Interviewer: The target is an RHS domain-containing protein from Enterobacterales.

Target sequence: YRYDGEHRLTEVISQPRDRNKPQTQVSFRYDPLGRRISKTRRQVLGGQPTGKPVTTRFVWEGFRLLQEVHGDVPLTYVYSDHDSYDPLARIDGVDDPEIFWFHCQPNGTPERMTDIEGQVRWEGVNSAWGKLLRESETQVSGYSQNLRMQ

Starting minibinder: HHKLEKEAERLMMNFRRRFNRMSDEILDAFMEFVDDDELAEKLEEMLDMMQIFAMSQLMKPLENGNLEAMRRIMRNYMNQLEEMMRELERLMRR

Predicted starting complex, target first:
């Protein structure tokens, strides 16, 4: 059985508008199969790392993601069958776990993820992305919210 | 069978490279536009979920050697990422 020791590093860094604010650097490692095996987030100020990096590890079985481990907090994916690639649930944490249910289309495409009370945590890529863009516009355009500043 | 399996694996590897590159580009552009770690983490989670779902959908056609189904699913995901980038670029330009 061949080892897969080759890893590719990809790096993304923020450009804050305030030059005195730290930049956020996110780096990714991938195995030879293209599976993401880690993600490391750190702050950088003046070209120097500040604070502790936070690393998320990804645990795979074949092409089925079993866990994301955020520091010491695992997010565990539960599938409907031993041989299934259709996610059923995600369990966040260990001692006081939070449970989320996947709701999938007939073809297996996840549509929603809800908590145990039925509240939507994630509502599909298009809806989540649209919401994220609106929130981002509000954060960036703070002075726009003060339209009566004349 | 052997040749078909190798071609399917090659297709998968090429897709993952393209997905990862576009995913990283979207995150980079977003973090340039928005200086907010919470929003960036939400985007990272969304992109991670997309990758999980893409692998989930691709596994049955991969096991069956159905290259046409694989290409269709891959194209759909790449189109979705491209649309996300276009929407972000529109917002960044006003």
């Amino acid at each position: 059985y061949r080892y897969d020791g080759e890893h590719r590093l990809t790096e993304v860094i923020s450009q804050p508008r305030d030059r005195n604010k730290p930049q956020t650097q996110v780096s990714f490692r991938y195995d030879p199969l293209g599976r993401r095996i880690s993600k490391t987030r750190r702050q950088v100020l003046g070209g120097q790392p500040t604070g502790k990096p936070v690393t998320t590890r990804f645990v795979w079985e074949g092409f089925r993601l079993l866990q994301e481990v955020h520091g010491d907090v695992p997010l565990t994916y539960v599938y409907s069958d031993h041989d299934s690639y259709d996610p059923l649930a995600r369990i966040d944490g260990v001692d006081d776990p939070e449970i989320f249910w996947f709701h999938c289309q007939p073809n297996g495409t996840p549509e929603r993820m809800t908590d145990i009370e039925g509240q939507v945590r994630w509502e599909g890529v298009n809806s989540a992305w649209g919401k994220l863009l609106r929130e981002s516009e509000t954060q960036v355009s703070g002075y726009s919210q003060n339209l009566r500043m004349q | 069978h052997h040749k078909l399996e190798k071609e399917a694996e090659r297709l998968m590897m090429n897709f993952r490279r393209r997905f990862n590159r576009m995913s990283d580009e979207i995150l980079d552009a977003f973090m340039e536009f928005v200086d907010d770690d919470e929003l960036a983490e939400k985007l990272e989670e969304m992109l991670d979920m997309m990758q999980i779902f893409a692998m989930s959908q691709l596994m049955k056609p991969l096991e069956n050697g159905n290259l046409e189904a694989m290409r269709r699913i891959m194209r759909n995901y790449m189109n979705q990422l491209e649309e996300m980038m276009r929407e972000l670029e529109r917002l960044m330009r006003r």

Designer: All structures and binding effects here are computed predictions, with no experimental measurements behind them.

Interviewer: What does E32N/E87D do to the starting binder?

Designer: It is predicted to improve binding, so both replacements stay. Each shortens a side chain by one carbon. N32 still lies against target Q15 and adds a hydrogen bond to its backbone. D87 keeps the hydrogen bond to target W129 and now nestles against that ring and L133, though binder L88 loses touch with W129. Either replacement could be responsible.

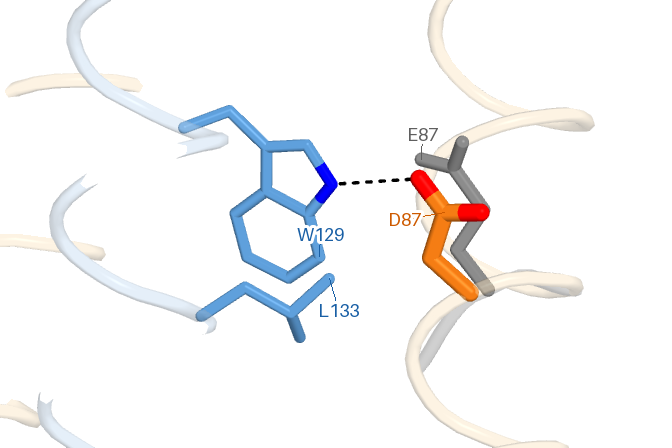
E87D beside target W129 and L133, with the old side chain gray, the new one orange and target residues blue. In every panel, a dashed line is a polar contact in that particular model; the discussion ignores those that don't recur across predictions.

Interviewer: Building on that, what about M13E/Q51M/I52F?

Designer: This variant is predicted to bind better and becomes the best design so far. In the second helix, I52 touched only target L65, whereas F52 also reaches Y77, P87 and F102. Positions 13 and 51 only graze the target before and after. A ring filling that hydrophobic patch is a plausible cause, though it is not isolated.

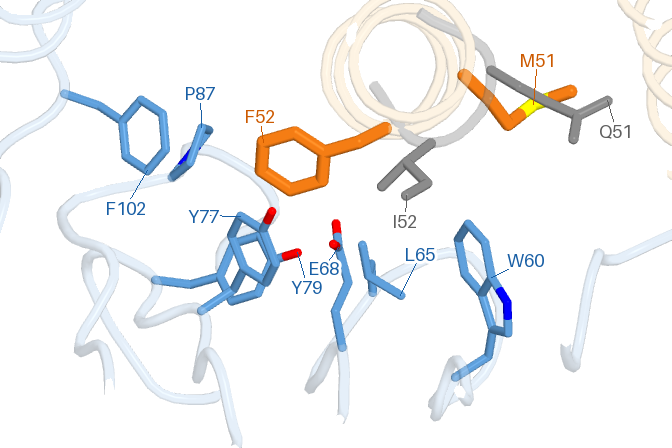
I52F and Q51M near target W60, L65, Y77, P87 and F102.

Interviewer: And Q57I?

Designer: Predicted binding is essentially unchanged, so Q57 stays. A hydrogen bond to target T109 gives way to nonpolar contact with the same residue. Threonine offers both a hydroxyl and a methyl group, which may let it accept either partner.

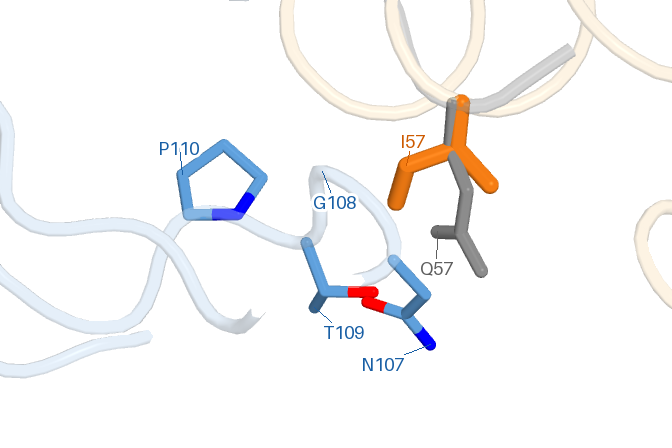
Q57I beside target T109 and P110.

Interviewer: How does F30Y fare?

Designer: It is about as likely to bind, by the model, and F30 is retained. The tyrosine hydrogen-bonds to target S136 but gives up contact with L132, while binder V34 and L39 lose S136. Gains and losses may cancel.

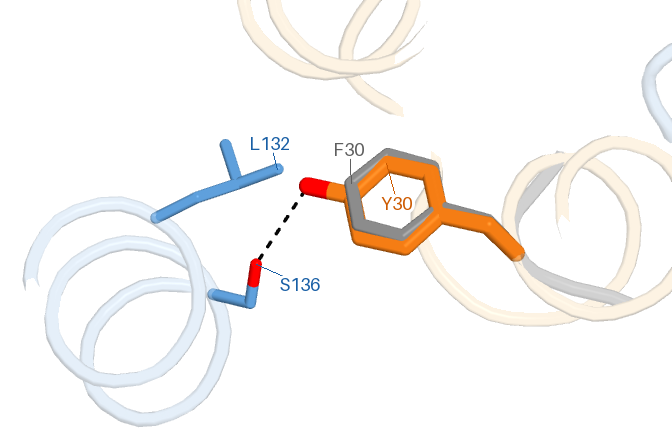
F30Y with target L132 and S136.

Interviewer: What happens with E44R/D48S?

Designer: The variant is predicted to bind far more weakly and is dropped. Binder E44 formed salt bridges with target K39 and R41, and D48 with R36 and K39. The model cannot place the variant reliably, so its contacts are unknown. Removing two acids and adding a positive charge probably clashes with this basic patch.

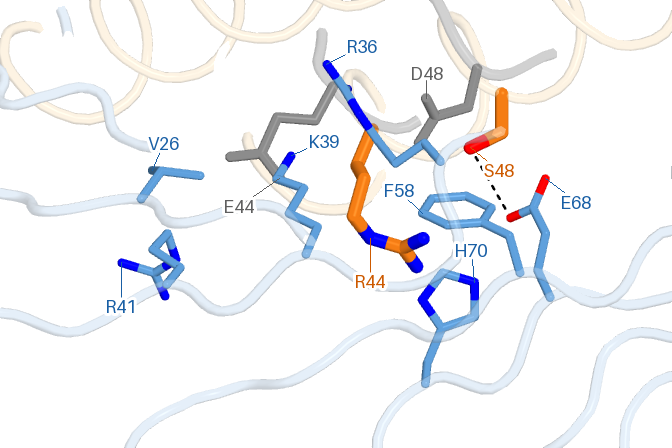
E44R/D48S near target R36, K39 and R41.

Interviewer: What about M31P, late in the first helix?

Designer: It is a much poorer predicted binder, so methionine stays. M31 spread across target V12, S14, T24 and V26, while proline merely brushes P16. Proline also lacks the backbone NH used in helical hydrogen bonding, so local distortion may compound the lost packing.

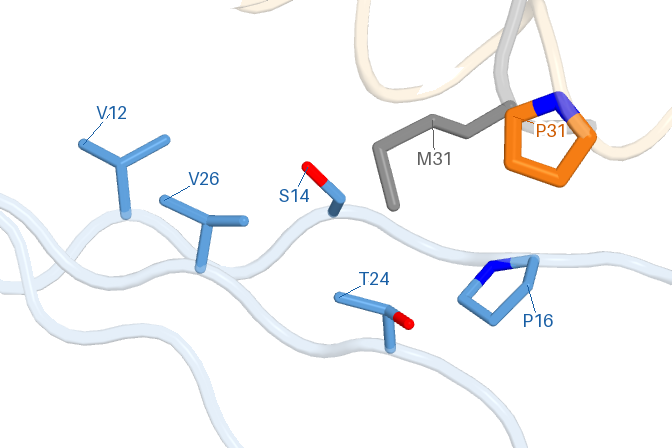
M31P with target V12, S14, P16, T24 and V26.

Interviewer: And M50W?

Designer: That is predicted to impair binding severely and is set aside. Both side chains touch target V125, but with tryptophan, binder M46 loses V125 and binder Q80 loses its hydrogen bond to target N126. The bulky ring may unsettle its neighbors.

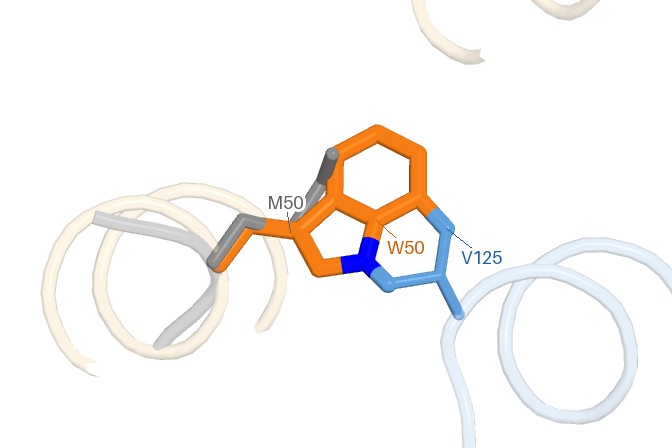
M50W against target V125.

Interviewer: What comes of D35G/K42E/L91A?

Designer: The combination is predicted to bind worse and is not kept. K42 had a salt bridge with target E135, whereas E42 puts a negative charge near it. In the binder's loop, G35 largely loses D35's contact with target P16, while A91 still touches target E137. Repulsion is a reasonable suspect, but the three effects cannot be separated.

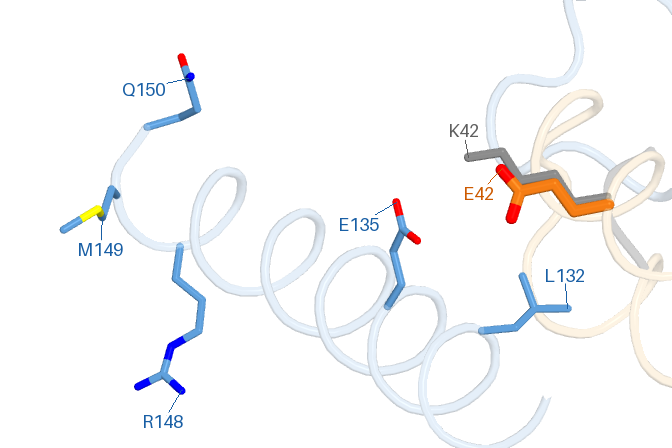
K42E near target L132 and E135.

Interviewer: How about S23K?

Designer: By the model, it is far less likely to bind, so serine remains. S23 only skims target R36, and the variant has no dependable predicted placement. I infer that a long, positive side chain is unwelcome so near that arginine.

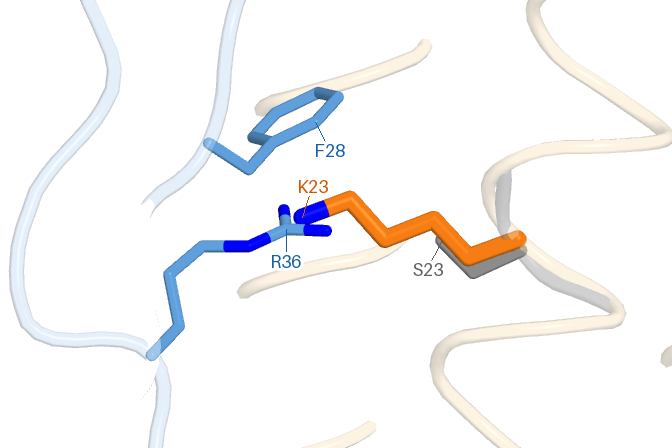
S23K, laid onto the earlier design's pose, near target F28 and R36.

Interviewer: What does F52T/M59F do?

Designer: It is predicted to bind more weakly and is discarded. T52 retains target L65 but loses Y77, P87 and F102. F59 keeps methionine's contact with target Y85 but loses F63. This fits a preference for a ring at binder position 52, although F59 may contribute.

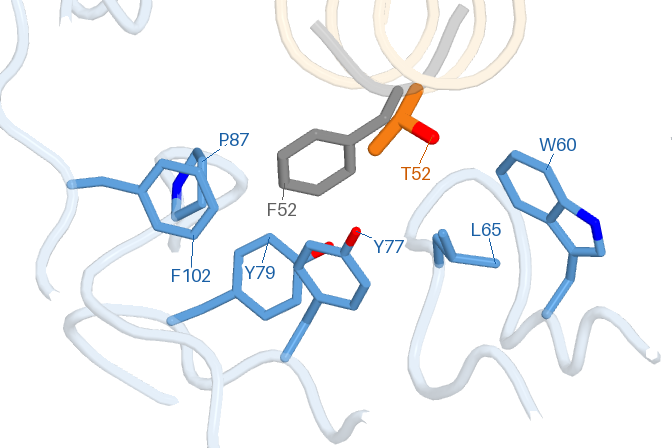
F52T with target L65, Y77, P87 and F102.

Interviewer: And D35V/E41S/L62Q?

Designer: Predicted binding is far worse, and none is carried forward. V35 and S41 scarcely reach target P16 and R41, which the original residues lay against. Q62 makes no lasting contact where leucine met target F63. Binder N20 also loses its hydrogen bond to the backbone of target G34. Several losses may add up.

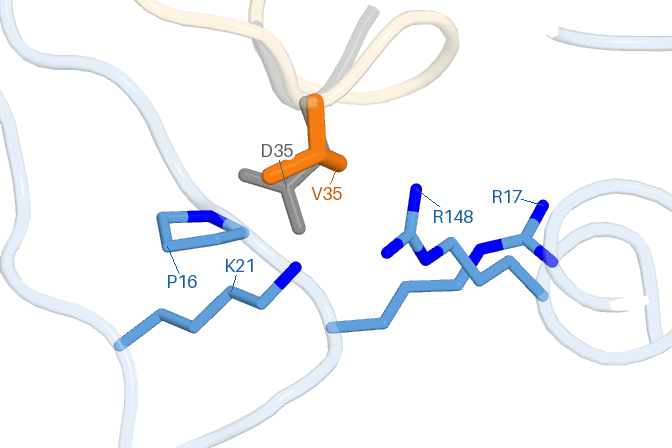
D35V near target P16, R17 and K21.

Interviewer: What about N20L?

Designer: It is a far poorer predicted binder, so asparagine stays. Leucine still rests on target Y30, but its side chain cannot hydrogen-bond to the backbone of target G34. Binder M12 and R16 lose contacts too. The amide probably helps position the first helix along this target loop.

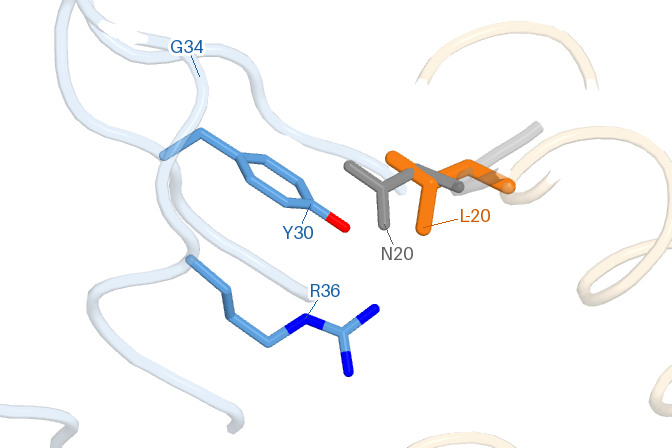
N20L with target Y30, G34 and R36.

Interviewer: How does F53Q/M59G turn out?

Designer: It is predicted to bind more tightly and is now the best design so far. Like phenylalanine, Q53 touches target P110 and W122. It gives up V125 but hydrogen-bonds to the P110 backbone, and binder F52 gains contact with P110 as well. G59 loses target F63 and hardly reaches Y85. The new hydrogen bond may outweigh the lost packing, but neither replacement can be credited alone.

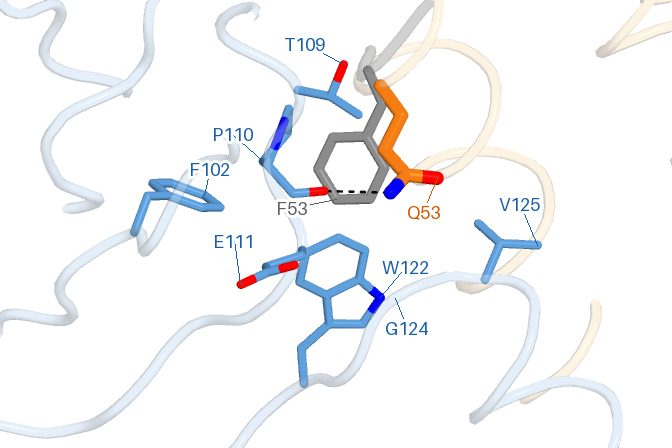
F53Q with target P110, W122 and V125.

Interviewer: From there, what does D24F do?

Designer: It is predicted to impair binding, so D24 is retained. The aspartate touched target F28, hydrogen-bonded to T10 and Y30, and formed a salt bridge with R36. Phenylalanine lies against target T10, E11 and V12 instead, which apparently cannot replace that polar network.

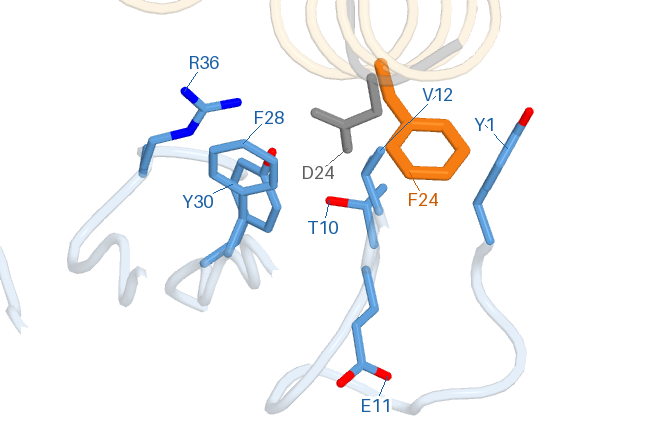
D24F among target T10, V12, F28, Y30 and R36.

Interviewer: And R16Q?

Designer: This is a better predicted binder, and the replacement is kept. Q16 still touches target R35 and F63, but loses arginine's contact with G34 and its hydrogen bond to the L33 backbone. Binder E13 gains target F63, while binder L62 loses it. The contacts do not clearly explain the gain, though removing a positive charge beside target R35 may help.

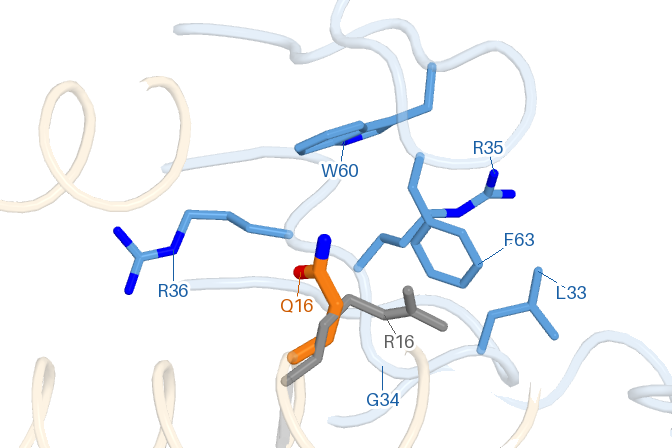
R16Q near target L33, G34, R35 and F63.

Interviewer: Which design comes out best overall?

Designer: The one carrying M13E/R16Q/E32N/Q51M/I52F/F53Q/M59G/E87D. It is predicted to bind far better than the starting design, with a confidently modelled interface.

Its sequence is: HHKLEKEAERLMENFQRRFNRMSDEILDAFMNFVDDDELAEKLEEMLDMMMFQAMSQLGKPLENGNLEAMRRIMRNYMNQLEEMMRDLERLMRR

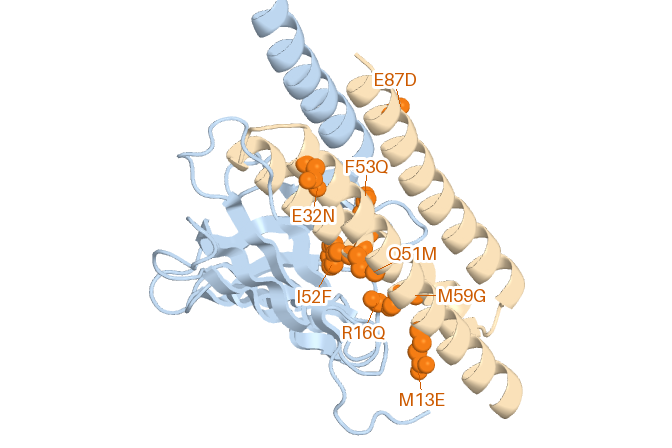
The final complex, with the target pale blue, the binder pale orange and side chains that differ from the start as orange spheres.

Interviewer: So what does this target want from a binder?

Designer: The predictions favor acids at binder positions 24, 44 and 48, facing the target's basic R36, K39 and R41, and probably lysine at 42 opposite target E135. They favor methionine at 31 across target V12, S14, T24 and V26, methionine at 50 against target V125, and probably an aromatic ring at 52 among target L65, Y77, P87 and F102.

Amides suit binder position 20, which bonds to the target backbone, and position 16, where neutral glutamine outperforms arginine. Binder Q53, N32 and D87 also look suitable, though each arrives with another replacement. Positions 30 and 57 tolerate the alternatives tried.

The predictions argue against positive charge near the target's basic patch, proline at binder position 31, tryptophan at 50, and hydrophobic replacements for the hydrogen-bonding side chains at 20 and 24.